Design review of a nanobody against a bacterial Lrp/AsnC family transcriptional regulator

The site on this bacterial Lrp/AsnC family transcriptional regulator mixes acidic side chains and lysines with small hydrophobic residues and loop backbone. Charged and polar groups are well served by water, so a binder that covers them has to replace the interactions it takes away.

Target sequence: MSAKAYILIEGAAGTVPSILKKVKEVDGVLTAHAVTGQYDVIALVEADDVNAVGKVSYSKIQMIEGVIRTITCNVVELD

Starting nanobody (VHH), 123 residues: EVQLVESGGGLVQPGGSLRLSCAASGFTLKFYFISWVRQAPGKGLEWIGRIDGEGRPDYNPSLKSLVTISRDNSKNTLYLQMNSLRAEDTATYYCARRSDGDTDVGIDALAYWGQGTTVTVSS

Folding the sequences together gives this model.
């Protein structure tokens, strides 16, 4: 059983293209797009569990140069 | 422990087809970019391609018409289908993965390697 999350990424001025390129190379990232609005990049992440999703954010995405902060929005399955 | 084990190599006639397997253990294969790489006798490493988390392959342009990369997530196994094999496709074939947290692309980024499976194309 796996966990999914949307990770909302804020980047420093002028860094969004390089952040997007690097985010797409992170293991566990299914898709990523540059977006308009409050955040600059949104990534959909899947991993073995919620802790592993957190490690993608803390250990990989937040280490990318230009990333200021992230917010992790875990997917909830509503049935 | 991260392990990758290739199988399916052997002797095949020119023009033939072969399907190689890469069994992964110690990690969930679909969450990692996994590459196929080959080394012909006396030659350097040649990158064949990789597959992403959504199952989309990305191939070496010179080999794209000859190979297909796929996976079966229920078996935690990656496949390399090769068609229209030629003598120059004789090589040891490896599957390989990057270290955790590594986002570099290319052969130099690959840290976990299988033992390889040997394909010989000969009449």
């Amino acid at each position: 059983m796996s966990a999914k999350a949307y990770i909302l990424i804020e980047g420093a001025a002028g860094t969004v293209p390089s952040i997007l390129k690097k985010v797409k190379e992170v293991d566990g990232v299914l898709t990523a797009h540059a977006v308009t609005g409050q955040y600059d990049v949104i990534a959909l992440v899947e991993a073995d569990d919620v802790n592993a999703v957190g490690k993608v954010s803390y250990s990989k995405i937040q280490m990318i140069e230009g990333v200021i902060r992230t917010i992790t929005c875990n997917v909830v399955e509503l049935d | 422990e991260v392990q990758l084990v290739e199988s399916g190599g052997g002797l095949v006639q020119p023009g033939g087809s072969l399907r190689l397997s890469c069994a992964a253990s110690g990690f969930t294969l679909k969450f990692y970019f996994i590459s196929w790489v080959r080394q012909a006798p006396g030659k350097g490493l040649e990158w064949i391609g990789r597959i992403d988390g959504e199952g989309r392959p990305d191939y070496n342009p010179s080999l794209k018409s000859l190979v297909t990369i796929s996976r079966d997530n229920s078996k935690n196994t990656l496949y390399l289908q090769m068609n229209s094999l030629r003598a120059e496709d004789t090589a040891t074939y490896y599957c390989a993965r990057r270290s955790d947290g590594d986002t570099d692309v290319g052969i130099d980024a690959l840290a976990y390697w299988g033992q390889g499976t040997t394909v010989t194309v000969s009449s």

Numbering runs sequentially along each chain and follows no antibody scheme. Every structure and effect described here comes from a computed prediction of the interface, not from measurement. Each design is compared with the baseline, the best design so far. At first this is the starting nanobody, which cannot be placed on the target with confidence.

For the Tyr32His variant, binding to the target is predicted to deteriorate. The mutation puts a smaller, more polar ring into the binder's CDR1. Neither version has a reliable pose, so contacts cannot explain the loss, and Tyr32 stays.

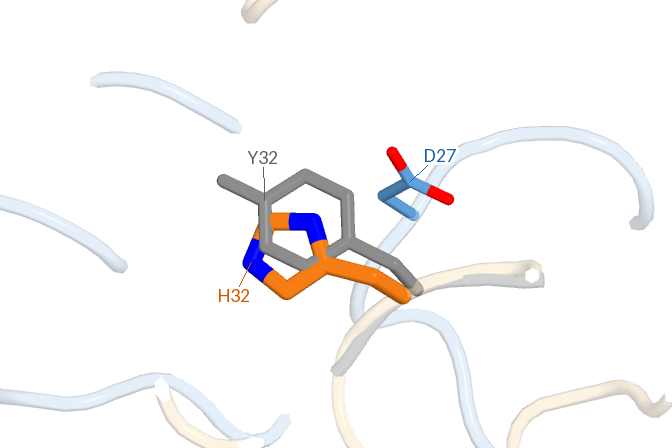
Tyr32His is shown with the old side chain in gray, the new one in orange and target Asp27 in blue. In every panel, a dashed line is a polar contact in that particular model; a bond that most other predictions lack is treated as absent in the text.

The paired Thr28His and Phe31Tyr substitutions reduce predicted affinity for the target. Both add bulk to CDR1, one as an imidazole ring and the other as a hydroxyl. With no dependable structure, the loss cannot be traced to either, and both are dropped.

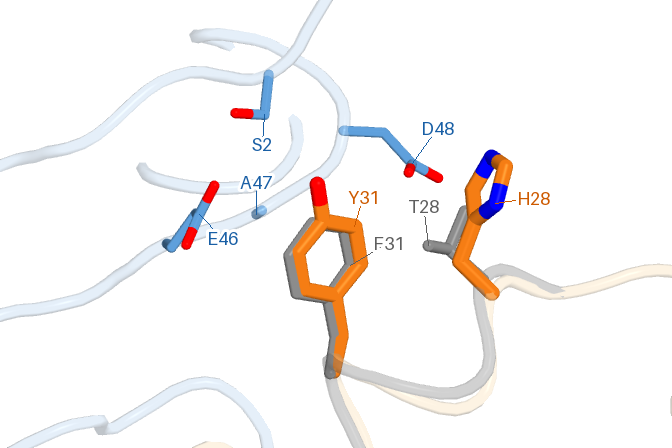
Phe31Tyr and Thr28His are shown with target Ser2, Glu46, Ala47 and Asp48.

With Val105Ala, the binder is expected to hold the target about as tightly as the baseline does. Trimming this CDR3 side chain makes little difference while the binding mode remains unresolved. The baseline keeps its valine.

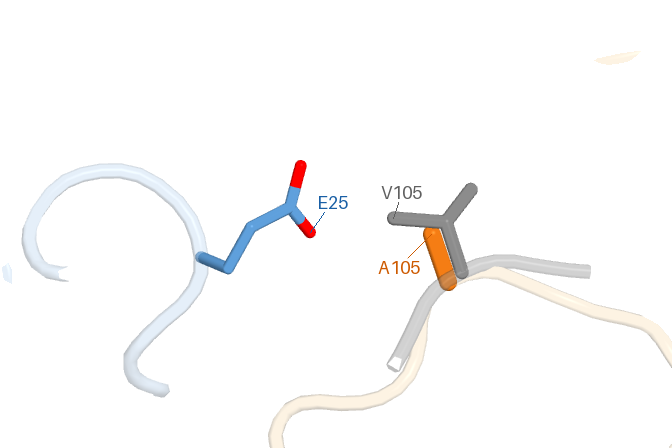
Val105Ala is shown with target Glu25.

For the variant combining Thr28His, Glu54Trp and Val105His, modelled binding deteriorates. Each of the three CDRs gains an aromatic ring, yet no trustworthy pose emerges to show which is at fault. None is kept.

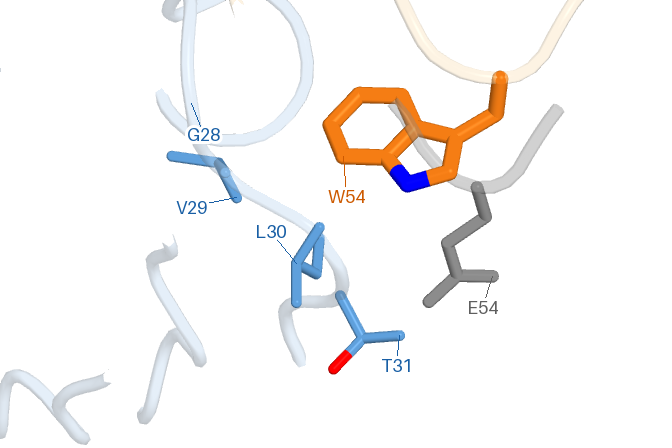
Glu54Trp is shown with target Gly28, Val29, Leu30 and Thr31.

Together, Phe31Tyr, Tyr32His and Glu54Asn reduce computed affinity. Two CDR1 rings become more polar and CDR2 loses a negative charge. The placement is still uncertain, but Tyr32His is unfavorable alone and plausibly contributes here. The starting sequence remains the baseline.

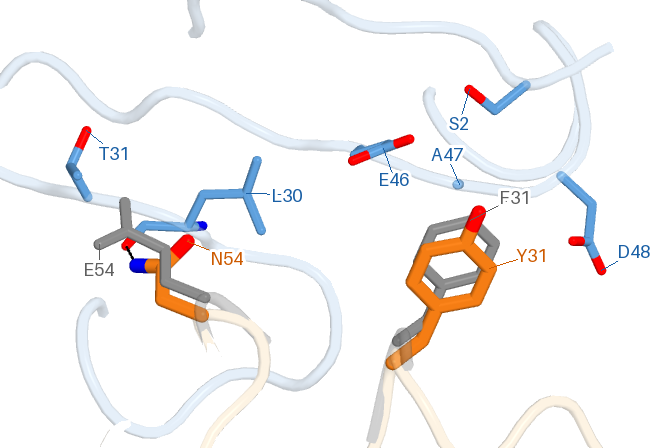
Phe31Tyr and Glu54Asn are shown with target residues including Leu30, Glu46 and Asp48.

With Glu54Asn alone, the binder is predicted to bind more tightly, and this design becomes the baseline. A defined pose appears, in which Asn54 rests against target Leu30 and hydrogen bonds to its backbone. An amide can donate a hydrogen bond where a carboxylate cannot, and removing the charge may also ease the approach to an acidic surface. The previous design carries the same mutation, so its two CDR1 changes evidently outweigh this benefit.

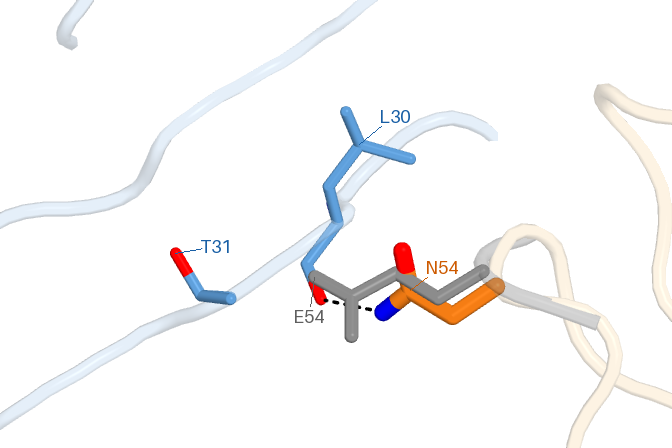
Glu54Asn is shown with target Leu30 and Thr31.

For the variant with Pro57Thr and Thr103Ile, predicted binding persists essentially unchanged. Position 57 in CDR2 makes no lasting contact with the target as either residue. In CDR3, Thr103 lies against target Glu25 and Val26, whereas Ile103 lies against Lys22 and Val26. The salt bridge from binder Arg98 to target Glu25 is also lost, which may offset any gain in packing. The baseline stands.

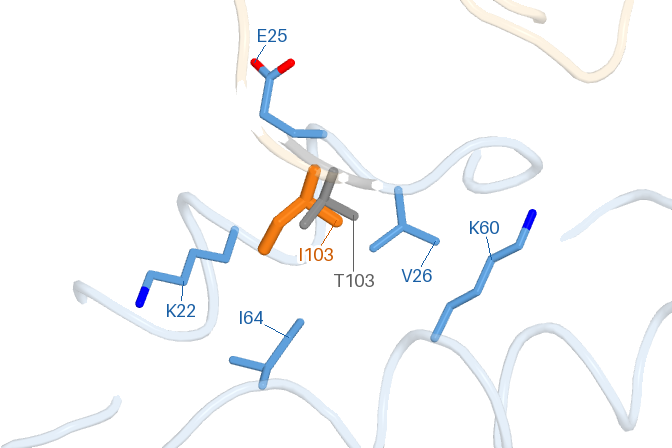
Thr103Ile is shown with target Lys22, Glu25, Val26, Lys60 and Ile64.

The Tyr32Thr, Phe33Tyr and Arg98His substitutions sharply reduce predicted affinity. In the baseline, binder Tyr32 leans on target Asp27, while Phe33 covers target Glu25 and makes a backbone hydrogen bond to Asp27. Arg98 in CDR3 forms salt bridges with both acids and hydrogen bonds to the Glu25 backbone. The variant has no reliable pose and is discarded. Histidine, shorter and mostly neutral, is unlikely to do the arginine's work, though the CDR1 changes may share the blame.

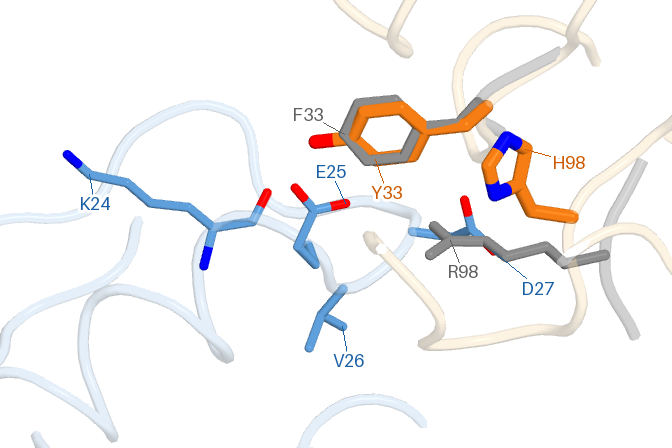
Phe33Tyr and Arg98His are laid onto the baseline pose beside target Lys24, Glu25, Val26 and Asp27.

With Thr103Ile and Val105Pro, the binder is expected to grip the target more tightly, and both mutations enter the baseline. Ile103 keeps the threonine's contacts with target Glu25 and Val26 and adds Lys22, while Pro105 sits against Glu25 as valine did. Isoleucine plausibly suits the nonpolar surface formed by Val26 and the carbon stems of the charged residues, and proline may stiffen CDR3 in a useful shape. Thr103Ile brings no gain alongside Pro57Thr, which hints at a role for Pro105, but neither mutation is tested alone.

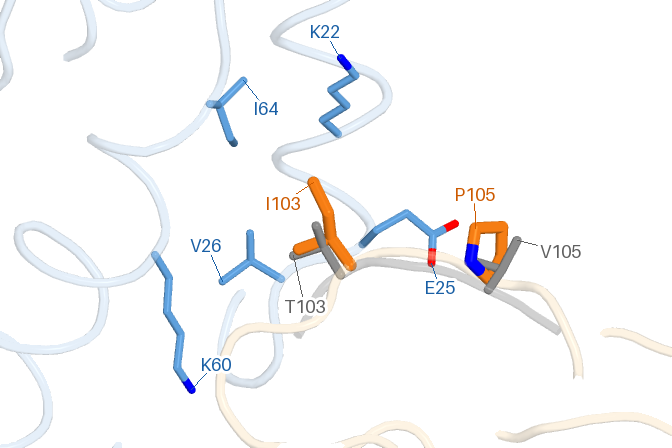
Thr103Ile and Val105Pro are shown with target Lys22, Glu25, Val26, Lys60 and Ile64.

For the Asp102Ser variant, computed binding stays about the same. Asp102 in CDR3 only grazes target Asp27, and serine only grazes Glu25 and Asp27. Removing a negative charge near two acids might seem helpful, but this position is apparently too peripheral for it to matter. Asp102 stays.

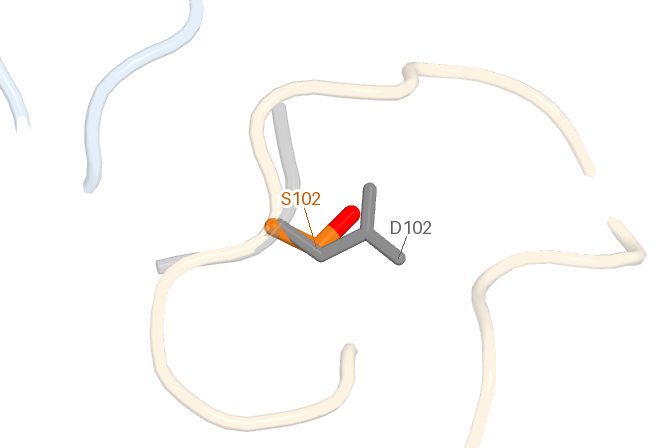
Asp102Ser is shown with no target residue near enough to be drawn.

The Gly53Tyr and Ile103His substitutions reduce modelled affinity. In CDR2, where glycine hardly reaches target Leu30, tyrosine packs against it and hydrogen bonds to target Glu46. However, His103 keeps only target Val26 among the isoleucine's partners, binder Lys30 loses its salt bridge to Glu46, and Asn54 loses its bond to the Leu30 backbone. These losses seem to outweigh the new contacts, so the result says little about a ring at 53 by itself. Neither mutation is kept.

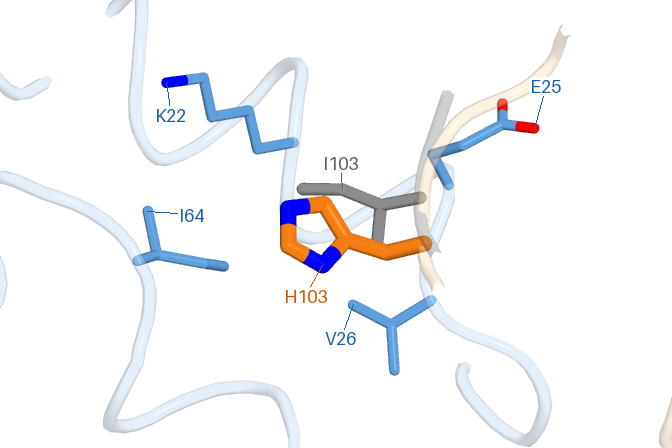
Ile103His is shown with target Lys22, Glu25, Val26 and Ile64.

With Tyr32Trp and Arg50Glu, the binder is predicted to bind far more loosely. Arg50 in CDR2 forms a salt bridge with target Glu25 in the baseline, so glutamate there would probably turn attraction into repulsion. Tryptophan may also fit poorly where Tyr32 meets target Asp27. The variant can no longer be placed with confidence and is set aside.

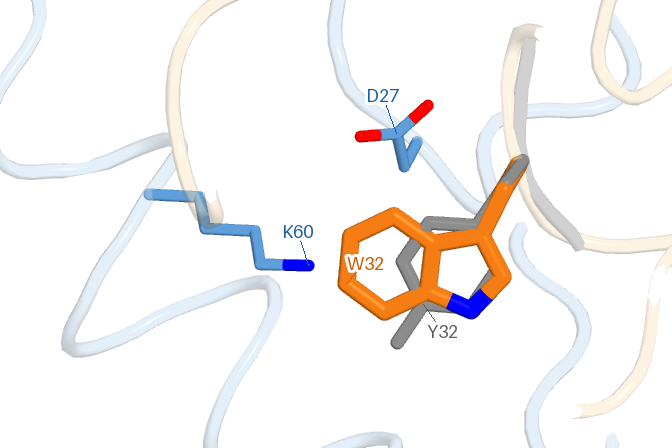
Tyr32Trp is laid onto the baseline pose beside target Asp27 and Lys60.

For the variant with Phe33Met and Arg98His, predicted binding deteriorates severely. A flexible chain replaces the ring over target Glu25, and the arginine that pairs with Glu25 and Asp27 is removed again. No clear pose survives, and the baseline is unchanged. The repeat casts suspicion on Arg98His, although both designs containing it also alter Phe33.

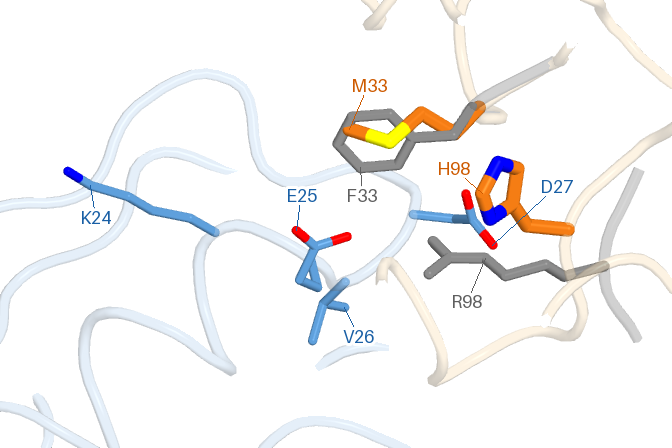
Phe33Met and Arg98His are laid onto the baseline pose beside target Lys24, Glu25, Val26 and Asp27.

The Phe31Tyr and Tyr32Gly substitutions greatly reduce computed affinity. In the baseline, binder Phe31 nestles against target Glu46, Ala47 and Asp48, and its backbone hydrogen bonds to that of target Gly28. Glycine at 32 removes the ring on target Asp27 and may loosen this stretch of CDR1, while the hydroxyl at 31 may be hard to accommodate. The pose becomes uncertain, and both mutations are dropped.

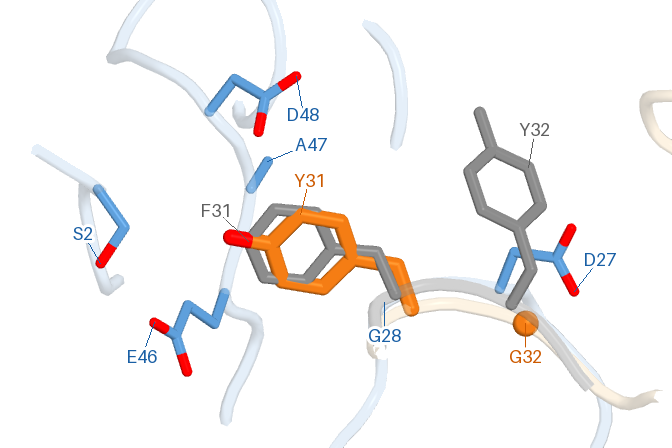
Phe31Tyr and Tyr32Gly are shown with target residues including Asp27, Gly28, Glu46 and Asp48.

With Phe31Glu, Tyr32Ala and Arg98Lys, the binder is expected to hold the target much more weakly. Two packing rings disappear, and a carboxylate would land beside target Glu46 and Asp48. Lysine keeps the charge at 98 but lacks the broad guanidinium group that engages target Glu25 and Asp27 at once. Any of these could explain why the variant has no settled placement, and none carries forward.

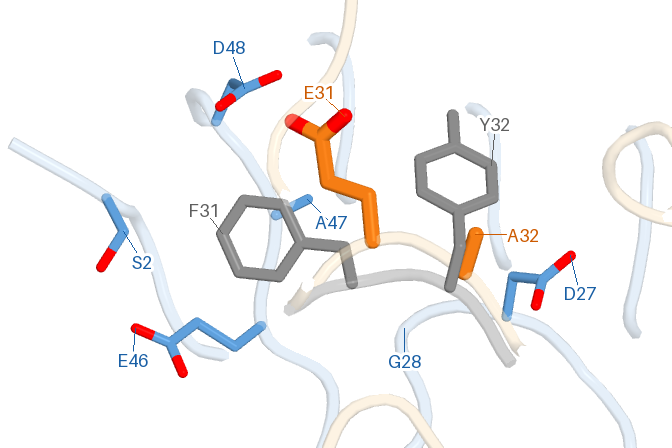
Phe31Glu and Tyr32Ala are laid onto the baseline pose beside target residues including Asp27, Gly28, Glu46 and Asp48.

For the variant combining Lys30Arg, Asp52Ala and Gly53Phe, predicted binding improves greatly, and all three mutations join the baseline. Phe53 spreads across target Gly28, Val29, Leu30 and Glu46, where glycine only brushed Leu30. Arg30 in CDR1 preserves the lysine's salt bridge to Glu46. Position 52 in CDR2 has no consistent target contact before or after, though alanine removes another negative charge. The added packing is the most visible explanation, but the three effects cannot be separated. Binder Asn54 loses its hydrogen bond to the Leu30 backbone, so that bond appears dispensable here.

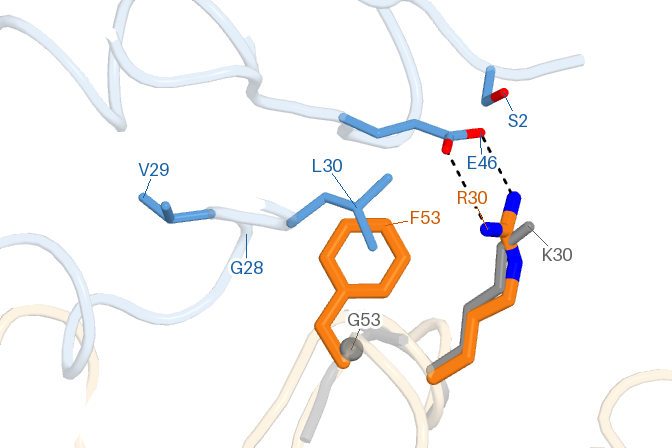
Gly53Phe and Lys30Arg are shown with target Ser2, Gly28, Val29, Leu30 and Glu46.

The Phe33Asn substitution sharply reduces modelled affinity. Asparagine could in principle keep the backbone hydrogen bond to target Asp27, but it cannot reproduce the broad ring lying on target Glu25, and the pose is no longer credible. This single mutation shows that the side chain itself matters, perhaps both for packing and for holding its backbone in position. Phe33 stays.

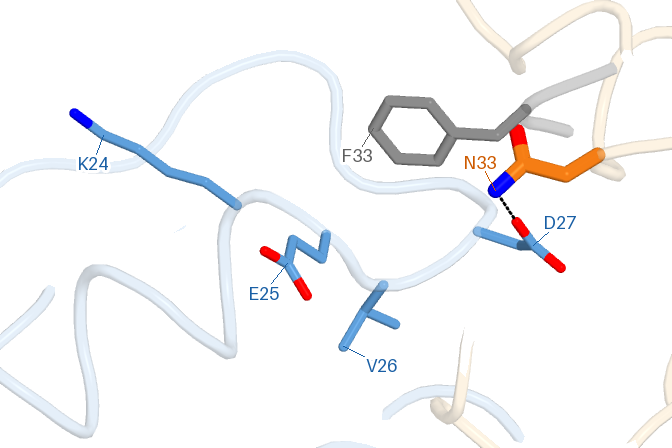
Phe33Asn is shown with target Lys24, Glu25, Val26 and Asp27.

With Arg50Tyr, Phe53Trp and Ile103Val, the binder is predicted to bind far more loosely. Tyrosine cannot form the salt bridge to target Glu25, tryptophan may be too large for the surface around target Gly28 and Leu30, and valine offers less to target Lys22, Glu25 and Val26. No reliable pose remains to distinguish these possibilities, and the design is dropped.

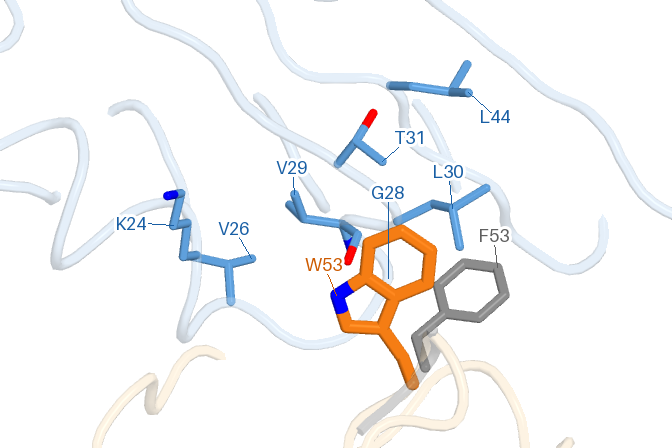
Phe53Trp is laid onto the baseline pose beside target residues including Gly28, Val29, Leu30 and Leu44.

For the variant with Phe31Tyr, Phe53Leu and Arg98Tyr, computed binding deteriorates steeply. Position 98 loses the charge that pairs with target Glu25 and Asp27, position 53 loses its flat ring over target Gly28 to Leu30, and position 31 gains a hydroxyl near target Glu46 and Asp48. The missing salt bridges are a likely cause, but the variant's placement is too uncertain to confirm it. The baseline holds.

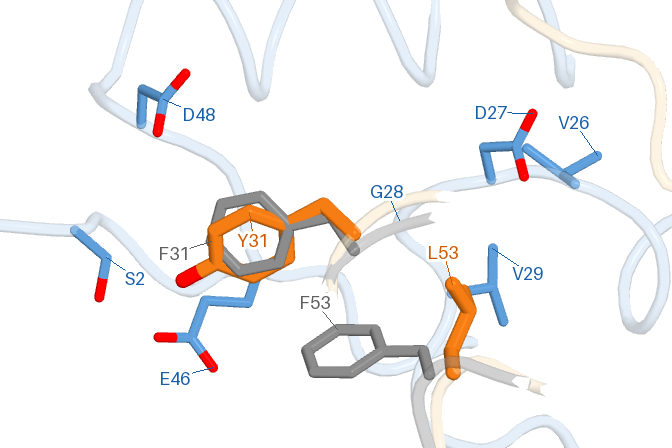
Phe31Tyr and Phe53Leu are laid onto the baseline pose beside target residues including Gly28, Val29, Glu46 and Asp48.

The best design overall carries Lys30Arg, Asp52Ala, Gly53Phe, Glu54Asn, Thr103Ile and Val105Pro. It is predicted to bind far better than the starting nanobody, and its interface is modelled with confidence.

Final sequence: EVQLVESGGGLVQPGGSLRLSCAASGFTLRFYFISWVRQAPGKGLEWIGRIAFNGRPDYNPSLKSLVTISRDNSKNTLYLQMNSLRAEDTATYYCARRSDGDIDPGIDALAYWGQGTTVTVSS

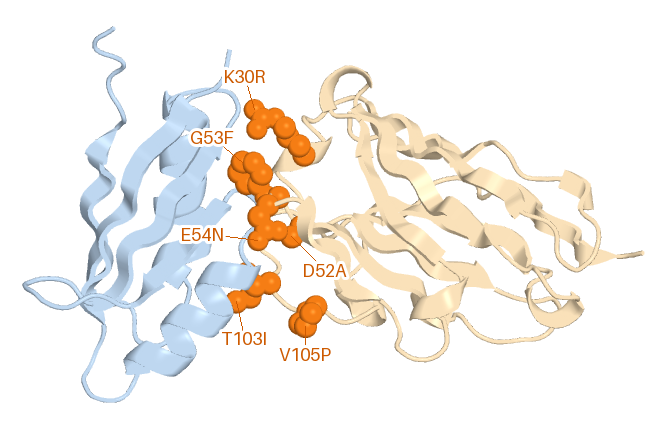
The final complex is shown with the target in pale blue, the binder in pale orange and the side chains that differ from the start as orange spheres.

The predictions favor a binder that meets this target's acids with positive charge. Binder Arg98 pairs with target Glu25 and Asp27, Arg50 with Glu25, and Arg30 with Glu46, a bridge that lysine can also make. They also favor keeping the aromatic run in CDR1, with Phe31 against target Glu46 to Asp48, Tyr32 on Asp27 and Phe33 on Glu25. This run is supported by backbone hydrogen bonds to target Asp27 and Gly28, and by a hydrogen bond from binder Thr28 to target Asp48. Around that core, the favored combination has phenylalanine at binder position 53 and isoleucine at 103 for nonpolar packing, a neutral asparagine at 54 and proline at 105. Positions 57 and 102 appear to contribute little.

The predictions argue against histidine at binder position 32 and asparagine at 33, and prefer asparagine to glutamate at 54, each on the evidence of a single mutation. Every design that replaces Phe31, Arg50 or Arg98 also fares worse, including those with changes as mild as Phe31Tyr or Arg98Lys. Those replacements always come with other mutations, but together with the modelled contacts they favor leaving all three residues in place.